# Side-chain preferences of a minibinder against glucose-specific EIIA

A histidine that relays a phosphoryl group during sugar uptake is the most distinctive residue at this site on the target, the glucose-specific EIIA component of the bacterial phosphotransferase system. Variants of an 88-residue minibinder were each compared with the best design so far, called the working design. All structures and binding outcomes were computed rather than measured.

Target sequence: MGLFSKKIQIKAPINGKLIDITEVKDEAFSSKALGDGMAIIPSEGKVYAPVDGEVITMIDTNHAIGLLAGGVEILIHIGMDTVRLGGKYFKAHVKEGDKVKAGTLLIEFEKEEVEKEYDITSPIIISNYSELKSLTKTDPREVNTTEIIMTAVK

Starting binder sequence: SSDKKIVKKAHKKVVKTLKKFYKNPEKRIDDLNEMIEITKKTIFQVGTKEALEKLNKILEQTQFGLRFIKEGDELTAFFTLKQVIRAG

Predicted starting complex, target first:
Amino acid sequence: MGLFSKKIQIKAPINGKLIDITEVKDEAFSSKALGDGMAIIPSEGKVYAPVDGEVITMIDTNHAIGLLAGGVEILIHIGMDTVRLGGKYFKAHVKEGDKVKAGTLLIEFEKEEVEKEYDITSPIIISNYSELKSLTKTDPREVNTTEIIMTAVK
Amino acid sequence: SSDKKIVKKAHKKVVKTLKKFYKNPEKRIDDLNEMIEITKKTIFQVGTKEALEKLNKILEQTQFGLRFIKEGDELTAFFTLKQVIRAG
């Protein structure tokens, strides 16, 4: 019944300019091959938890993080091709298995250094969006990390 | 339709190979190439728009997964390839 549906409000994980995922230059993201979502062009080099949830995946390069909230799987990928930095300019504040609340600092990155070589546009993907009853995306705009950018219903 | 059955059978084979990929990382490139070959061969066996769209999506996701593995972006690769499981 509707009482057992989970509604997950997803905040902007990064301060910046919100765009639709289809505007991302890397076709792996913009084709929605990884799922539907949005992206942010960061104004600051801090990544915050967009939900209350759990860190389900990280790797030592710290350029991406997987979260789980109420059965909704969220991938945050910082920039394009940034795995090639090998963790340079990135600092994790959490690890796999950690419980987090919306607003918890997850990752810091040296935005100015990274953007010298890499596109810093950062996808926020709902990787299991096909399992949702709905995903509502908000309009492109400038955002801060208190603003809801997507709502997932499972 | 017969195309739906053909796609389902091919998807099961692709998922079986993907499970090996997750359990035994020593042959990741070979496993991904096997998934690609299964999918490409199956595309020649179907003719409906729905079947072709599903198989092309699986192919695309597997090829992006291969790209991410070759780049060393294992987290993104795992998320991409998990979509192949969901495509069936």

In the starting model, binder D73 and T76 hydrogen-bonded to that histidine, target H77. The binder's third helix lay along target D26 to A33, and its fourth helix ran from target I59 toward E131.

## The third and fourth helices

In round 1, modeling suggested that with E60S, F64I and Q83I the binder lost much of its affinity. Binder E60 had only grazed the target, but F64 had rested against target E27, A28 and A33, and binder Q83 had hydrogen-bonded to the backbone of target L34 and S127. Isoleucine has neither a broad ring nor a polar amide, which may explain the loss. The variant could not be placed reliably and was dropped.

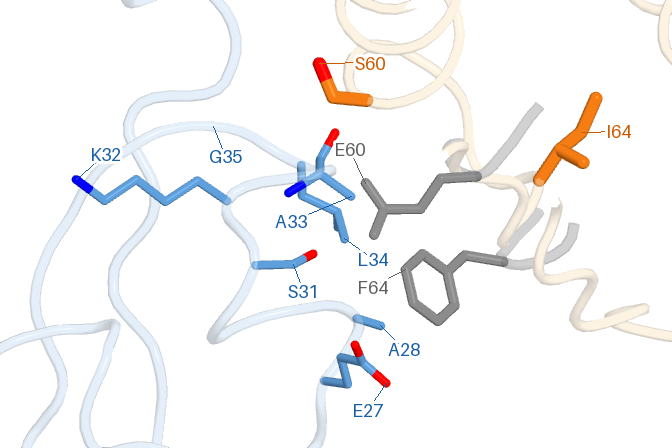
F64I and E60S overlaid on the earlier pose near target E27, A28, S31 and A33, with old side chains gray, new ones orange and target residues blue. The close-ups each come from a single predicted structure, whose polar contacts are dashed; the text follows the consensus of the predictions, so the two can differ.

In round 2, the predicted effect of E60F and R86V on binding was strongly negative, and no dependable pose emerged. Binder R86 had formed salt bridges with target E73 and E131 and a hydrogen bond to the S127 backbone. A short, neutral valine could supply none of these, although the added bulk at binder position 60 may also have mattered.

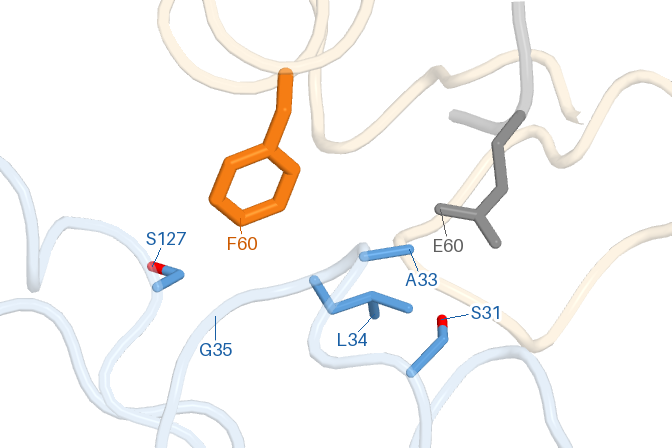
E60F overlaid on the earlier pose, beside target S31, A33 and L34.

The round 3 binder, with G72W and Q83T, was expected to bind far less avidly than the working design. Binder G72 had sat in the loop between the helices, just brushing target I59 and V83. Tryptophan may have strained that turn, and threonine was probably too short to reach the target backbone as Q83 had. With the pose uncertain, neither explanation could be checked.

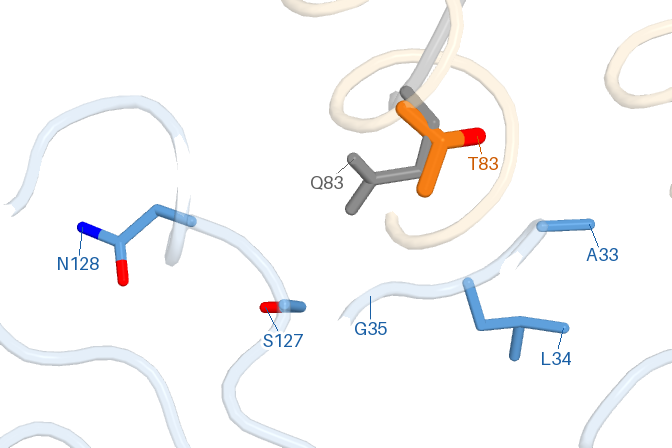
Q83T overlaid on the earlier pose, near target L34, S127 and N128.

Predicted affinity after F64L and L75M, in round 4, was reduced. Binder L64 still met target A28 but no longer reached E27 or A33. Binder M75 kept the leucine's contacts with target T57, M58, I59 and A64 and added I65. Elsewhere, binder T76 and Q83 lost their packing against target H77 and L34, respectively. Thinner packing was a plausible cause, and the starting sequence remained the working design.

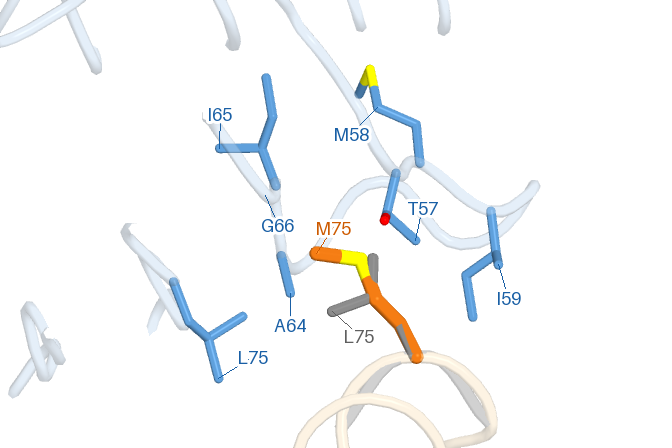
L75M among target T57, M58, I59, A64 and I65.

## The rim and the histidine-facing surface

In round 5, modeling suggested that with K57A and E60Q the binder gained affinity. Binder position 57 made no lasting contact as either lysine or alanine. Binder Q60 settled against target A33, where the glutamate had only skimmed S31 and A33. A neutral side chain may have better suited this rim, near the acidic target D26 and E27, but neither swap was tested alone. Both were carried forward.

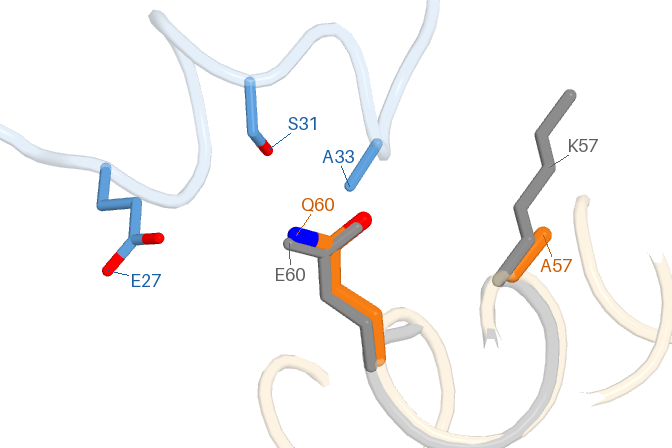
E60Q and K57A, with target E27, S31 and A33.

The computed effect of Q60T, G72F and T80H in round 6 was strongly negative for binding. The swaps shortened the binder residue lying against target A33, replaced the loop glycine with a ring, and put histidine where binder T80 had met target L34. No reliable pose was found. As in round 3, the loop may have needed glycine's flexibility, though the accompanying swaps left that unproven.

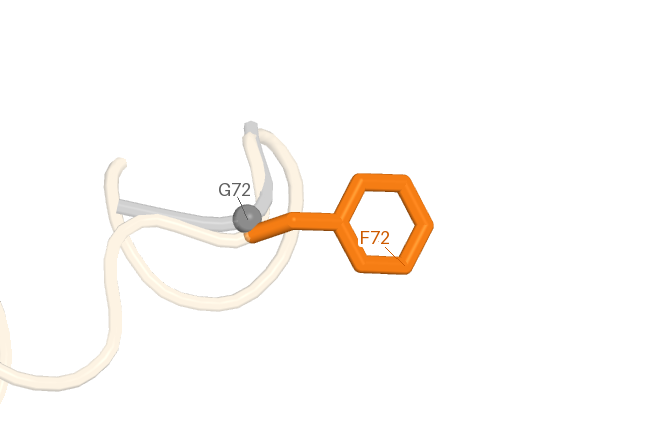
G72F overlaid on the earlier pose, with no target residue near enough to draw.

With F68D, T76I and T80M, the round 7 binder was expected to bind much less avidly than the working design, and its placement was unresolved. Binder F68 had covered target A28 and F29, a nonpolar patch probably ill suited to aspartate. Isoleucine lacked the hydroxyl with which binder T76 could hydrogen-bond to target H77, while methionine added length beside target L34.

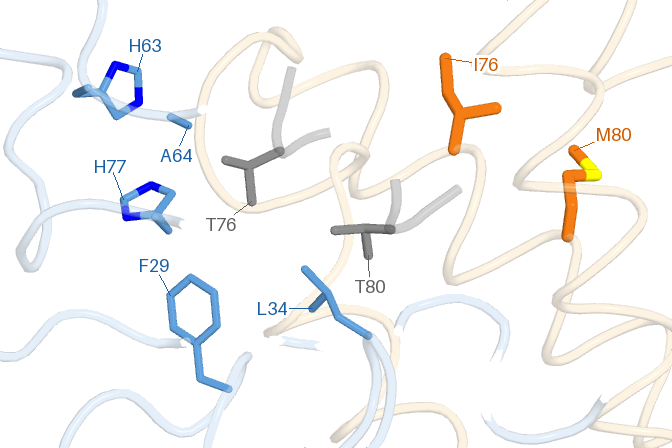
T76I and T80M overlaid on the earlier pose, near target F29, L34, H63 and H77.

## The second helix

Predicted affinity after D31Y, the only swap in round 8, was improved. This position on the binder's second helix made no persistent contact with the target before or after, so the contacts did not explain the gain. The tyrosine entered the working design.

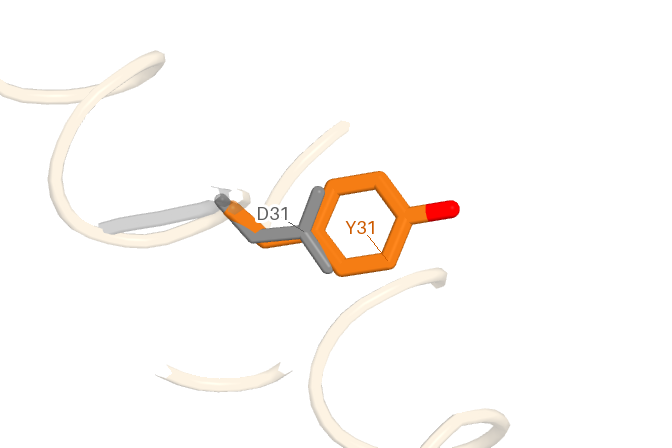
D31Y, with no target residue close enough to be shown.

## The hydrophobic patch and its polar borders

In round 9, modeling suggested that upon L75W the binder lost a great deal of affinity. Binder L75, on the fourth helix, had nestled among target T57, M58, I59 and A64, whereas the tryptophan variant had no trustworthy pose. The loss belonged to this swap alone, most likely because the indole was too large for the space.

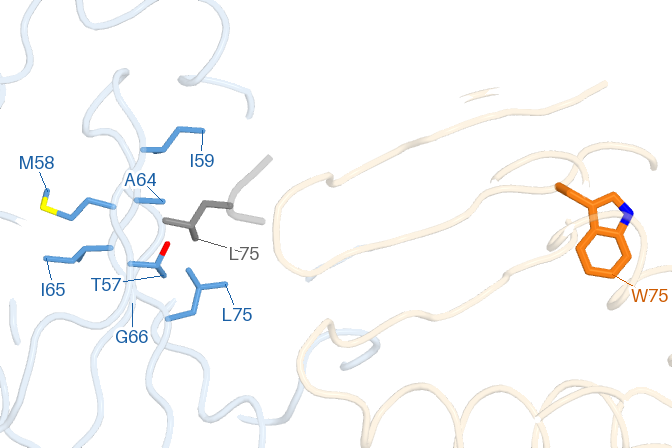
L75W overlaid on the earlier pose, among target T57, M58, I59 and A64.

In round 10, the predicted effect of F79V and R86V on binding was negative. Binder F79 had spanned target T57, G66, L75 and S127, while valine reached only target L34 and L75. Binder V86 gave up the arginine's salt bridges and backbone hydrogen bond and scarcely reached target S130. Binder L75 exchanged contact with target M58 for target L75, and binder Q61 lost its hydrogen bond to the target A33 backbone. Both valines appeared too small for the roles they inherited.

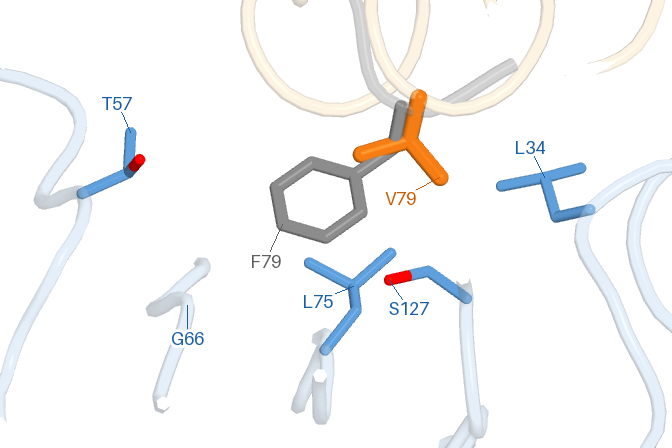
F79V facing target L34, T57, G66, L75 and S127.

The round 11 binder, carrying D73T and F79M, was expected to bind far less avidly than the working design. Binder D73 had hydrogen-bonded to target H63 and H77 and leaned on V83. Threonine probably could not bridge the histidines as a carboxylate did, and methionine may have covered the hydrophobic patch less well than a flat ring. The new contacts could not be assigned with confidence.

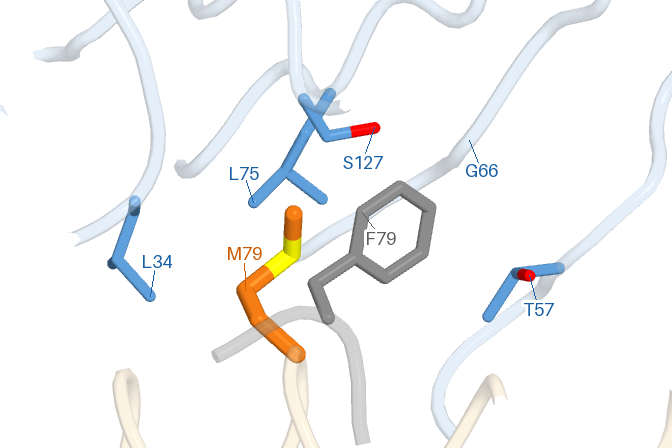
F79M with target L34, T57, G66, L75 and S127.

Computed affinity after D73P and R86E, in round 12, was sharply reduced, with no settled binding mode. Proline removed the carboxylate facing the target histidines and would have constrained the binder's loop. Glutamate reversed the charge opposite target E73 and E131, presumably turning attraction into repulsion. The round 8 sequence remained the working design.

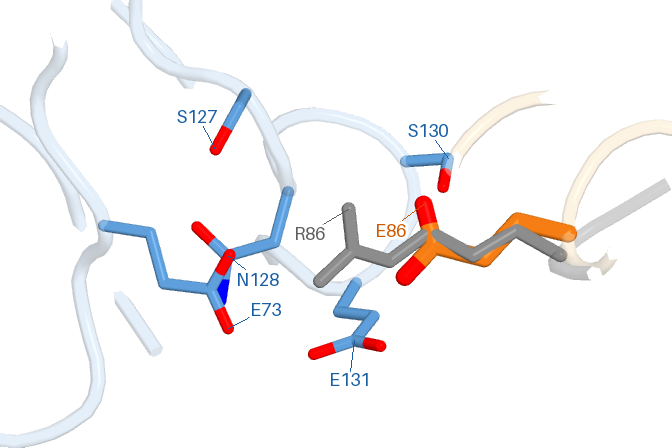
R86E overlaid on the earlier pose, near target E73, S127 and E131.

## The flanks and center of the interface

In round 13, modeling suggested that with F44P, Q60M and E71D the binder gained affinity. Binder position 44, on the second helix, had no stable target contact in either form. Binder M60 lay against target A33, which Q60 touched only lightly in the working design's model. Binder D71 stayed near the like-charged target D81, as the glutamate had, but added a salt bridge to target R84. Either that pairing or the firmer packing could have helped. All three swaps were carried forward.

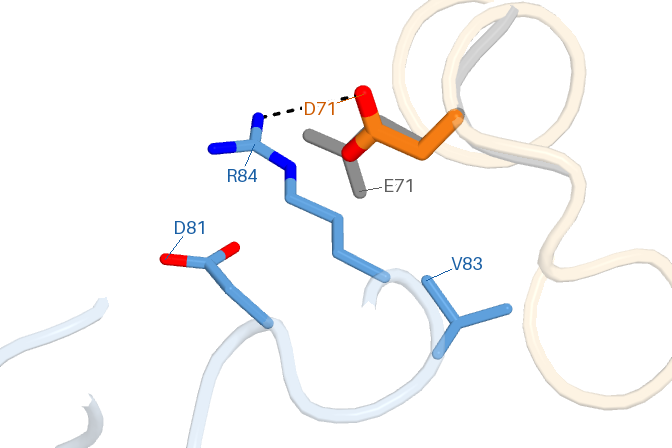
E71D beside target D81, V83 and R84.

The predicted effect of T80Y on binding, in round 14, was about neutral. Binder T80 had touched only target L34, whereas tyrosine also reached A28 and A33 and hydrogen-bonded to the A28 backbone. However, binder T76 lost its packing against target H77, and binder Q83 and R86 lost hydrogen bonds to the backbone of target L34 and S127, respectively. Gains and losses seemed to cancel, and the swap was not kept.

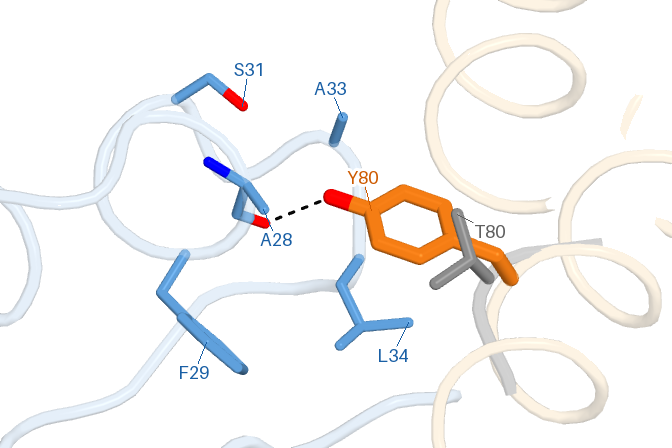
T80Y with target A28, F29, A33 and L34.

With M60W, R67M and L75F, the round 15 binder was expected to bind far less avidly than the working design, and it yielded no credible pose. Tryptophan added bulk beside target A33, and methionine removed the charge that had paired binder R67 with target D26. Phenylalanine may have crowded the space by target I59 and A64, in line with round 9.

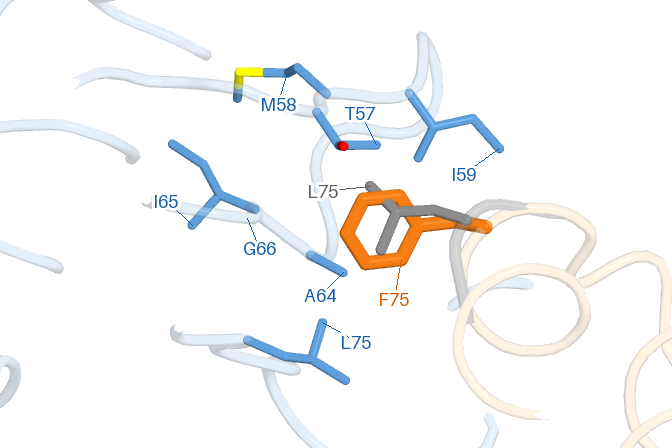
L75F among target T57, M58, I59 and A64.

## The whole interface

The best design overall came from round 13. It carried D31Y, F44P, K57A, E60M and E71D relative to the start and was predicted to bind far better, with a confidently modeled interface.

Final binder sequence: SSDKKIVKKAHKKVVKTLKKFYKNPEKRIDYLNEMIEITKKTIPQVGTKEALEKLNAILMQTQFGLRFIKDGDELTAFFTLKQVIRAG

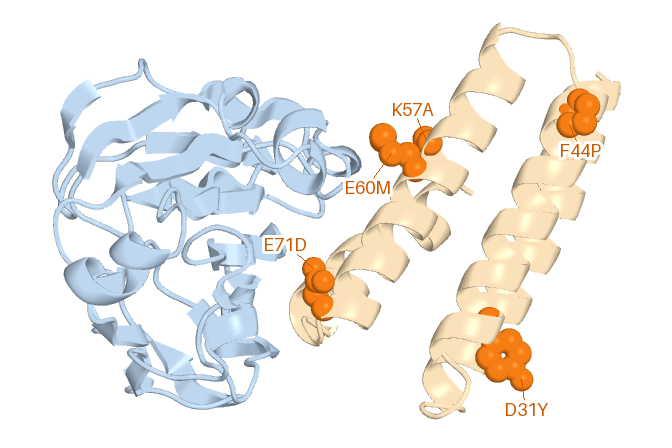
The final complex, with the target pale blue, the binder pale orange and side chains that differ from the start as orange spheres.

The predictions favored a binder with a closely fitted hydrophobic center: leucine at 75 and phenylalanine at 79, with F64 and F68 covering the surface around target A28. Around it, they favored polar partners: binder D73 and T76 for the target histidines, Q61 and Q83 for exposed target backbone, and R67, K82 and R86 for the acidic target D26, E73 and E131. At the edges, the better-ranked binders had a neutral, flexible residue at 60, and the best added an aspartate at 71 within reach of target R84. Binder position 80 accepted threonine or tyrosine.

The predictions disfavored variants with aromatic rings at binder positions 60, 72 or 75, with the rings at 64, 68 or 79 removed, or without D73, Q83 or R86. Of these penalties, only that for tryptophan at 75 was isolated by a single swap; the others were inferred from combinations.